How can a nanobody grip a surface where exposed aromatic rings and a methionine lie among acidic and basic side chains? The nonpolar patches offer something to bury, but any charge covered along with them gives up water and may need a partner in return. This is the problem posed by a largely helical site on a PadR family transcriptional regulator from Nonomuraea.

Target sequence: MARGNQALSRFTDVALLVLISLAEGQKHGYRMIGDIEEFSGTSLEPGTLYGALMRLEEDGLIEAVQSVERHSPYRITETGRDALREQLGMLRRIEQAGVSRVV

Starting nanobody: QVQLVETGGGLVQAGGSLRLSCAASGNTSGIIFMGWFRQAPGKQRELVAAIESDGHTEYADSVKGRFTISRDNTKGSVYLQMNSLKPEDTAVYYCAAVARISPRDAAQYWGRGTQVTVSS

Predicted structure:
């Protein structure tokens, strides 16, 4: 079995995965689906992805590069990077607690 | 009523061509994504080609240069021109669409699929 689901995500794990993907560089939704599957093993349906993009954009964590249509490439904002850093710190603490207890 | 209807599948010899059509009915003004997926027996469903409302297109590496997605803006129909078909292209092809349903939510719709069989 080459890969299984890794449940290091939270109740909003799609949003976190999107922020991680966009922290690498701006991209369209299709590119995010492939990137997320590669680093997390999570296969996202387009509807789930685009719903997360809409919420992240409304919350100011990402923005469209060419704001016409709102379907252009997205990039993470400075606020989004700050939120990502905070969440990754929390995930590191959670992972450490989990790993020590699953042994 | 919102639905997606695929047509154009069938049996074709290797090297041949097929053109798939996907007709969307209902509220097509909210659609932000349309695409074609395929699934062969025993394999995972994969995205083949996508087109966003701004006209941006994407393709799986395995079909680049052979397949072309396009859209008829007046009908809300999406097409997949498949050229230079290979036996490994044999699959059920599904049309999918994503539409905005509120400022924070989207819905995804699927067609029933159309069989494409490429014989050697």
């Amino acid at each position: 079995m080459a890969r299984g689901n890794q449940a290091l995500s939270r109740f909003t794990d799609v949003a976190l995965l999107v922020l991680i993907s966009l922290a690498e560089g701006q991209k369209h939704g299709y590119r995010m689906i492939g990137d997320i599957e590669e680093f997390s093993g999570t296969s996202l349906e387009p509807g789930t992805l685009y719903g997360a993009l809409m919420r992240l954009e409304e919350d100011g964590l990402i923005e469209a590069v060419q704001s016409v249509e709102r379907h252009s490439p997205y990039r993470i904002t400075e606020t989004g990077r700050d939120a990502l850093r905070e969440q990754l710190g929390m995930l590191r603490r959670i992972e450490q607690a989990g790993v020590s207890r699953v042994v | 009523q919102v639905q997606l209807v695929e047509t154009g599948g069938g049996l074709v010899q290797a090297g041949g061509s097929l053109r798939l059509s996907c007709a969307a009915s209902g509220n097509t003004s909210g659609i932000i994504f349309m695409g074609w997926f395929r699934q062969a027996p025993g394999k995972q469903r994969e995205l083949v080609a996508a087109i966003e409302s701004d006209g941006h297109t994407e393709y799986a590496d395995s079909v680049k240069g052979r397949f072309t997605i396009s859209r008829d803006n007046t009908k809300g129909s999406v097409y997949l021109q498949m050229n230079s078909l290979k036996p490994e292209d044999t699959a059920v092809y599904y049309c999918a669409a994503v539409a905005r349903i509120s400022p924070r939510d989207a819905a995804q719709y699927w067609g029933r699929g159309t069989q494409v069989t490429v014989s050697s």

All structures and outcomes here come from computational prediction, not measurement. Residues are numbered sequentially along each chain, without an antibody numbering scheme. Each step mutates the incumbent, the best binder so far.

## Step 1: S53G + A106P

Binder S53 has no steady contact, and A106 in CDR3 grazes target G47, G51 and M54. Where is S53G + A106P predicted to land relative to the incumbent?

Below it. P106 rests on target G51 and binder A60 gains a backbone hydrogen bond to target Y30, but binder E52 and D105 lose their links to target H28 and R55. Proline may constrain the loop awkwardly.

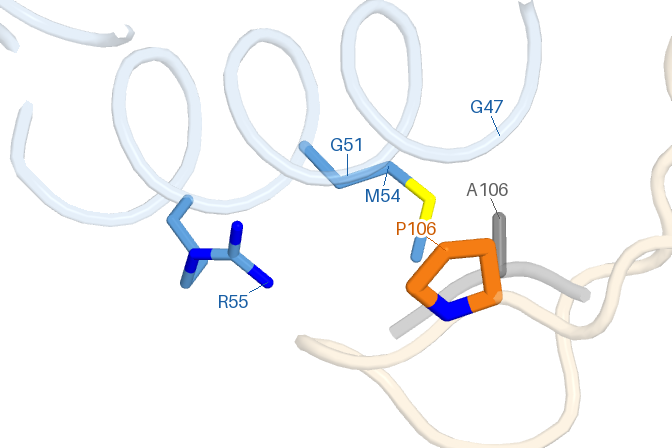
A106P beside target G47, G51, M54 and R55, with the old side chain gray, the new one orange and the target's residues blue. These views use one predicted model apiece and draw its polar contacts as dashes; some don't hold up in repeat predictions, and the text doesn't count them.

## Step 2: E52D + R104K

Binder E52 in CDR2 hydrogen-bonds to target H28 and Y50. R104 in CDR3 lies against target R55, bonds to it through the backbone, and forms salt bridges with target E58 and D59. Is E52D + R104K a predicted downgrade?

Yes, a large one, and the model cannot place the binder reliably. Both charges survive, so reach and shape probably matter: aspartate is shorter, and lysine lacks arginine's broad guanidinium group.

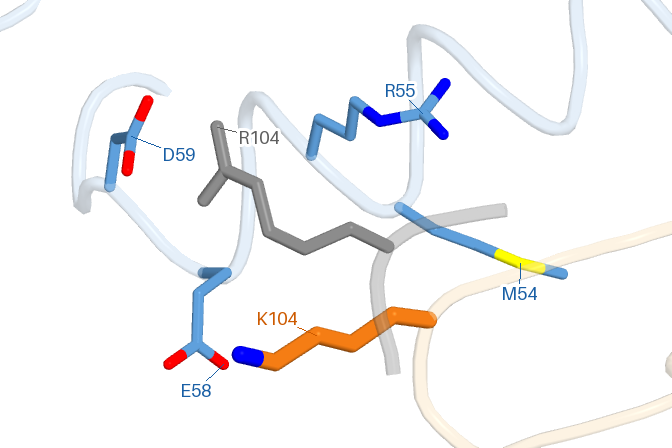
R104K with target M54, R55, E58 and D59.

## Step 3: A106P + Q108L

Binder A106 makes only glancing contact, while Q108 lies over target P46 and G47 and hydrogen-bonds to E45 and the G47 backbone. How does predicted binding shift with A106P + Q108L?

Sharply downward, with no dependable docking. Leucine cannot supply the amide's hydrogen bonds, though the proline may share the blame.

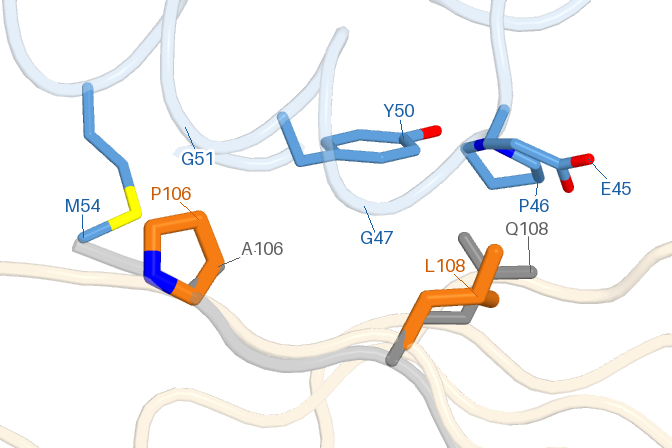
Q108L and A106P laid onto the earlier pose, near target E45, P46, G47, Y50 and M54.

## Step 4: E52G + R100F + R104Q

Binder E52 bonds to target H28 and Y50, R100 leans on target M54, and R104 pairs with target E58 and D59. Is E52G + R100F + R104Q a poorer binder in the model?

Yes, far poorer, and its placement is uncertain. Stripping polar contacts from both CDR2 and CDR3 is a plausible cause, which leaves the phenylalanine's own effect unknown.

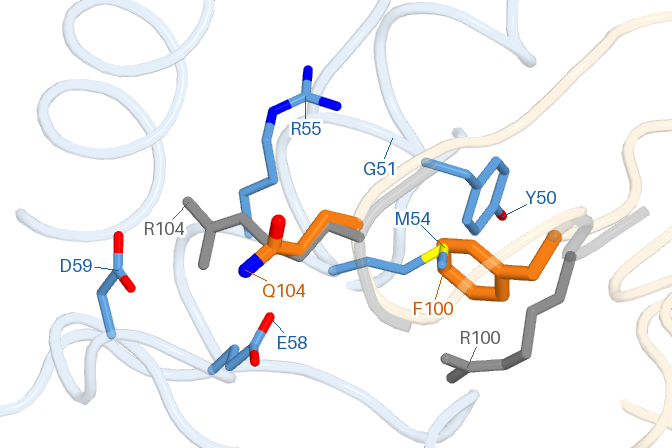
R104Q and R100F laid onto the earlier pose, near target M54, R55, E58 and D59.

## Step 5: E52N + R104H + D105K

Beside R104 and its acidic partners, binder D105 forms a salt bridge with target R55; E52 bonds to target H28 and Y50. Suppose E52N + R104H + D105K were present. Would predicted binding weaken?

Yes, greatly, and no trustworthy complex emerges. Asparagine and histidine are shorter than the residues they replace and usually neutral, so they may miss the old partners. The lysine cannot be judged separately.

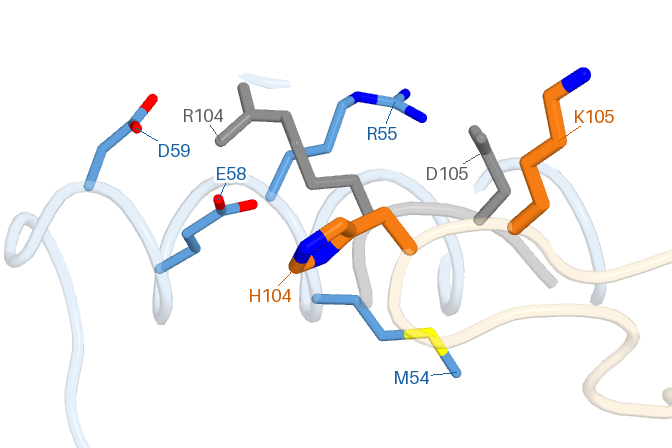
R104H and D105K with target M54, R55, E58 and D59.

## Step 6: H56Y + Y59H

In CDR2, binder H56 sits against target H28, and Y59 brushes target Y30. Does H56Y + Y59H raise, lower or preserve predicted binding?

It raises it, and this variant becomes the incumbent. Y56 contacts both target H28 and H71, with a backbone hydrogen bond to H71, and binder A60 gains one to target Y30. H59 stays peripheral. The longer aromatic side chain probably helps by spanning the histidines, although the mutations are not tested apart.

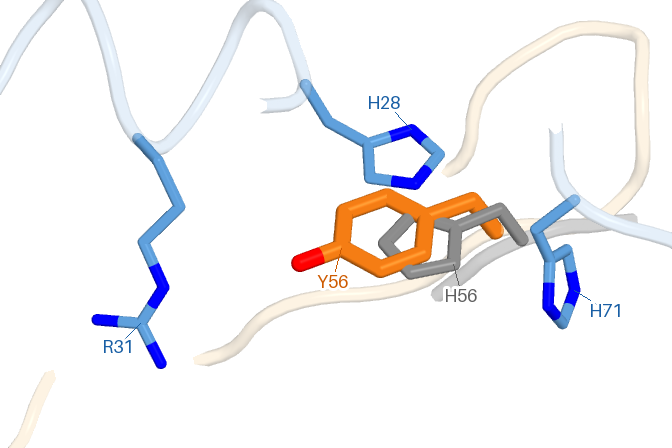
H56Y with target H28, R31 and H71.

## Step 7: R104T + A106T

Binder R104 bridges to target E58 and D59, while A106 skims target G47, G51 and M54. Where does R104T + A106T land in the predictions?

Far below the incumbent. T106 hydrogen-bonds to the target's G47 backbone and touches Y50 and M54. T104 keeps the backbone bond to target R55 but has no salt bridges, and binder Y56 loses its bond to target H71. The new contacts apparently cannot repay the lost charge pairing.

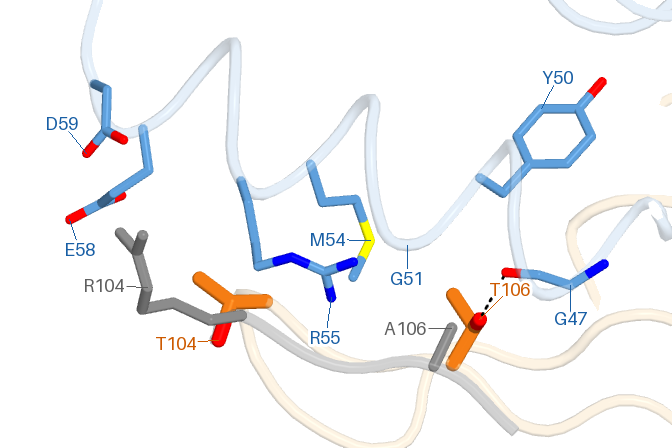
R104T and A106T with target G47, Y50, M54, R55, E58 and D59.

## Step 8: F33P + Y56I + P103V

Binder F33 in CDR1 presses on target P46 and Y50, Y56 spans target H28 and H71, and P103 grazes target M54 and E58. Should F33P + Y56I + P103V count as a downgrade in the model?

Yes, a severe one, without a credible pose. Losing two aromatic faces probably costs packing, and moving prolines could reshape the loops.

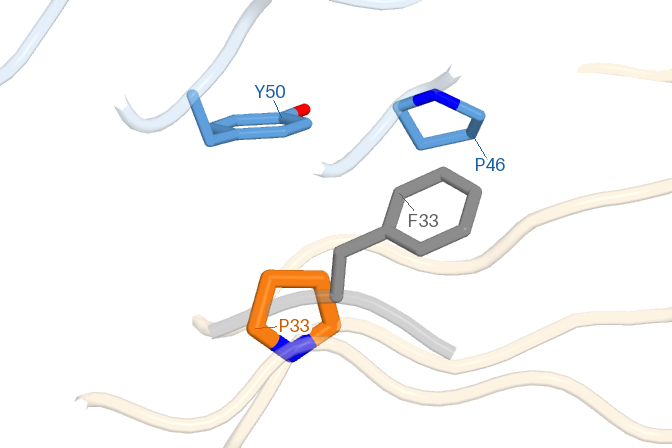
F33P laid onto the earlier pose, beside target P46 and Y50.

## Step 9: D54E + G55A + E58D

Binder D54 hydrogen-bonds to the backbone of target S72, and G55 just reaches target H71. Binder E58 lies on target Y30 and, in this incumbent, pairs with R31. Which way does D54E + G55A + E58D move predicted binding?

Upward, and all three mutations carry forward. E54 exchanges the S72 bond for packing and a salt bridge with target R70, while A55 and D58 keep their predecessors' contacts. Glutamate's extra reach is a plausible, unisolated explanation.

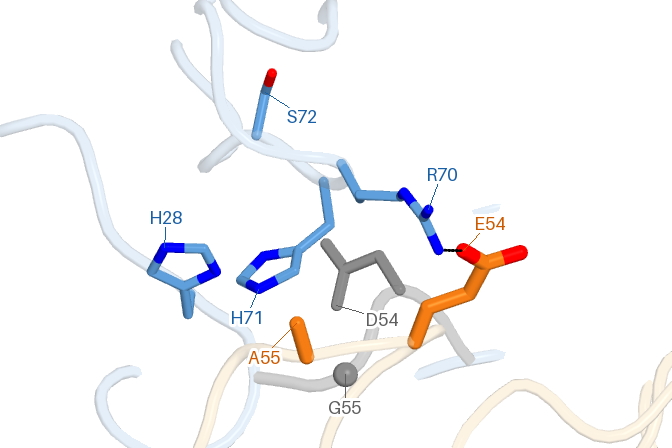
D54E and G55A with target H28, R70, H71 and S72.

## Step 10: F33M + E52Y + D105V

Binder F33 covers target P46 and Y50, and D105 pairs with target R55. E52 now bonds to the target's G29 backbone as well as H28 and Y50. Is F33M + E52Y + D105V expected to bind more poorly?

Yes, much more poorly, and the model settles on no reliable arrangement. Tyrosine probably fits badly where a carboxylate gathers hydrogen bonds, though the other mutations may contribute.

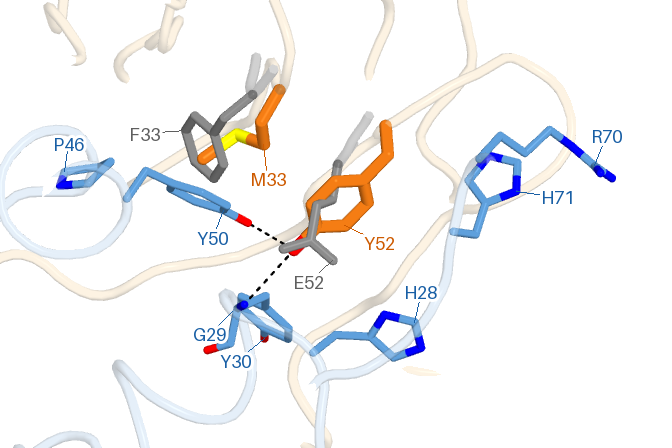
E52Y and F33M with target H28, G29, Y30, P46 and Y50.

## Step 11: Y56F + A106P

Binder Y56 rests on target H28 and H71, and A106 lightly touches target G47, G51 and M54. Suppose Y56F + A106P were present. Would the modelled binding suffer?

Yes, it weakens. F56 keeps both histidine contacts, P106 meets target G51 and M54, and binder Q44 and V98 gain contacts with target S43 and Y50. As in step 1, however, the D105 bridge to target R55 disappears, suggesting that proline disturbs CDR3. The missing hydroxyl may also count.

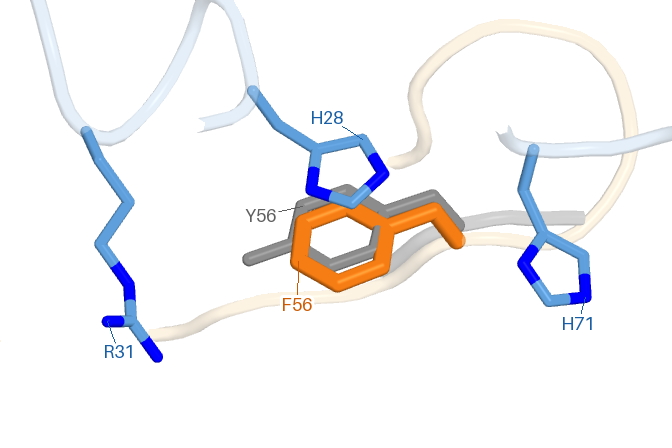
Y56F with target H28, R31 and H71.

## Step 12: H59D + R100I + D105S

Binder H59 brushes target Y30 and R31, R100 lies on target M54, and D105 pairs with target R55. Does H59D + R100I + D105S raise, lower or preserve computed binding?

It lowers it greatly. I100 still meets target M54, but S105 forms no bridge. Further away, binder E54 loses target R70 and Y56 loses H71, despite new contacts with target Y30 and S43. CDR2 seems to shift, and which mutation moves it is unclear.

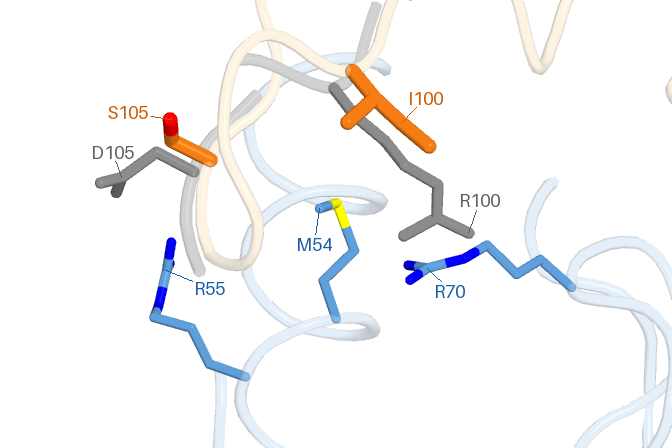
R100I and D105S with target M54, R55 and R70.

## Step 13: Y56I + V98I

Binder Y56 spans target H28 and H71, and V98 in CDR3 sits over target P46 and G47. Where is Y56I + V98I predicted to land?

Far below the incumbent. The same partners remain and I98 adds target Y50, so the contacts do not explain the fall. A branched chain may suit the histidines less than a flat ring, or I98 may crowd the interface.

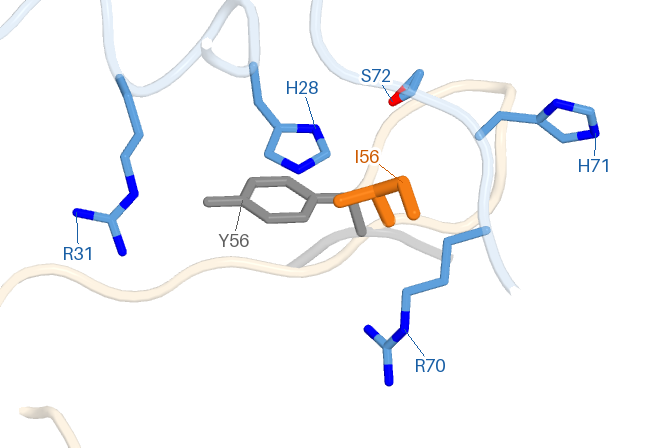
Y56I with target H28, R31, R70, H71 and S72.

## Step 14: D58E + Q108E

Binder D58 touches target Y30 and pairs with R31; Q108 hydrogen-bonds to target E45 and the G47 backbone. Is D58E + Q108E a predicted downgrade?

Yes. Position 58 keeps its partners, and E108 keeps the G47 bond, but it now holds a negative charge close to target E45. Repulsion in place of a hydrogen bond is the likeliest cause.

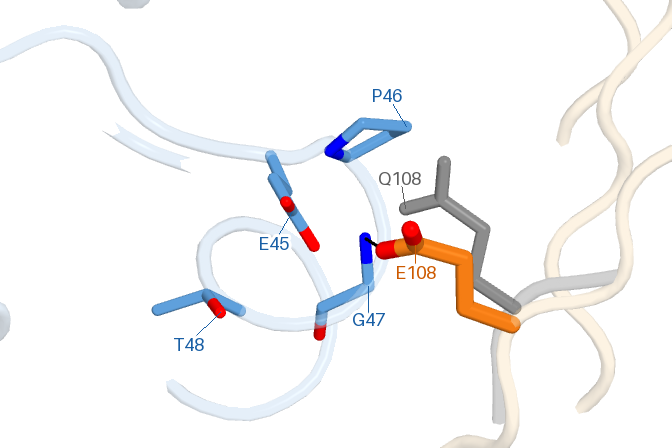
Q108E with target E45, P46, G47 and T48.

## Step 15: S53G + D105R

Binder S53 has no lasting contact, while D105 forms its salt bridge with target R55. How does predicted binding shift, if at all, with S53G + D105R?

It shifts upward, making a new incumbent. G53 has no steady partner, R105 only grazes target M54, and binder A55 now rests against target R70. These contacts hardly explain the gain, though glycine may let CDR2 settle differently. The R55 bridge is evidently dispensable here, so its loss alone may not account for earlier setbacks.

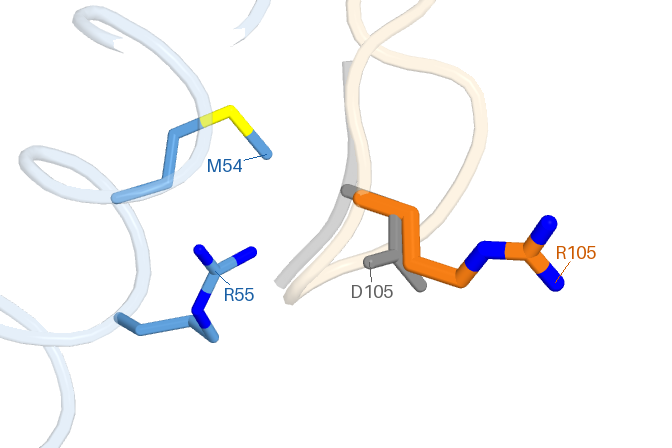
D105R with target M54 and R55.

## Step 16: R100N + R104H

Binder R100 leans on target M54, and R104 engages target R55, E58 and D59. Is R100N + R104H predicted to be a poorer binder?

Yes, by a wide margin. N100 still touches target M54. H104 hydrogen-bonds to target E58 but loses R55 and the salt bridges, and binder Y56 leaves target H71. Histidine probably lacks the length and charge this acidic patch favors.

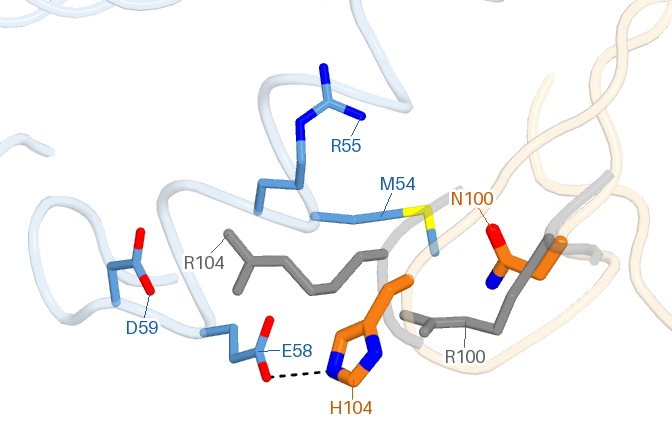
R104H and R100N with target M54, R55, E58 and D59.

## Step 17: Y56W + R104Y

Binder Y56 contacts target H28 and H71, and R104 pairs with target E58 and D59. Suppose Y56W + R104Y were present. Would predicted binding decline?

Yes, it declines. W56 hydrogen-bonds to target H28 and spreads onto Y30 and R31, but binder E52 loses its H28 bond and A55 leaves target R70. Y104 retains packing and the backbone bond to target R55, without salt bridges. Added aromatic surface seems not to offset these losses.

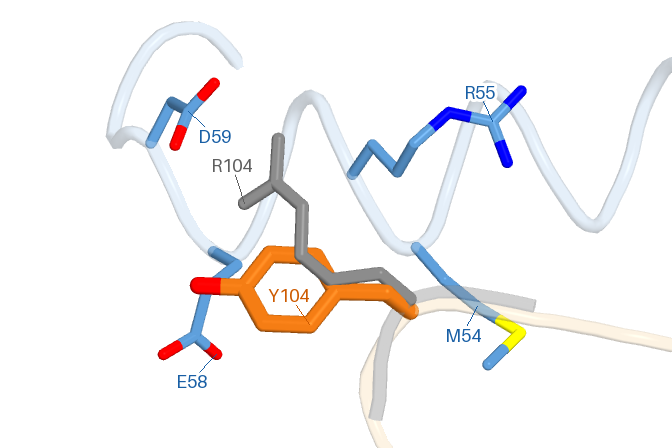
R104Y with target M54, R55, E58 and D59.

## What the target asks of a binder

The best design is the incumbent from step 15, carrying S53G + D54E + G55A + H56Y + E58D + Y59H + D105R. It has a confidently modelled interface and is predicted to bind far better than the start.

Final sequence: QVQLVETGGGLVQAGGSLRLSCAASGNTSGIIFMGWFRQAPGKQRELVAAIEGEAYTDHADSVKGRFTISRDNTKGSVYLQMNSLKPEDTAVYYCAAVARISPRRAAQYWGRGTQVTVSS

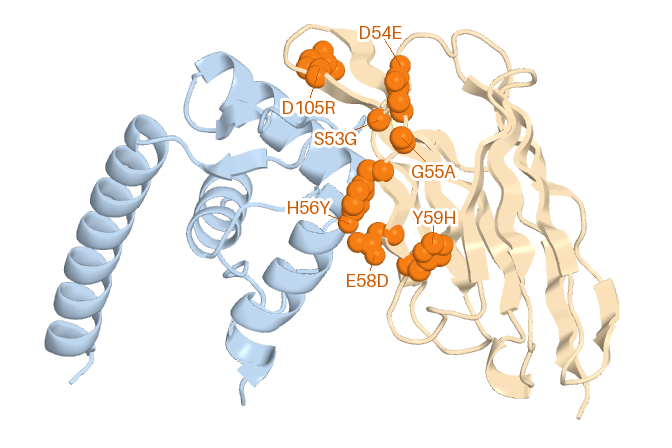
The final complex, with the target pale blue, the binder pale orange and the side chains that differ from the start as orange spheres.

The predictions favor a nonpolar center with well-matched polar groups around it. Binder I32, F33, F37 and V98 cover target P46, G47 and Y50, while L47 and A50 meet target Y30 and R100 lies on M54. Around these, the favored residues are arginine at 104 for target E58 and D59, glutamate at 52 for target H28, G29 and Y50, and a neutral amide at 108 for target E45 and G47.

In CDR2, the predictions also favor tyrosine at 56 across target H28 and H71, and an acid at 58 beside target R31. Contact with target R70 accompanies the later gains, through E54 at first and A55 in the final model. Position 105 need not be acidic.

They argue against replacing E52 or R104, even with the same charge, and against proline at 106, isoleucine at 56, and leucine or an acid at 108. Every mutation was tried in company, so these preferences are inferences, best supported where a pattern recurs.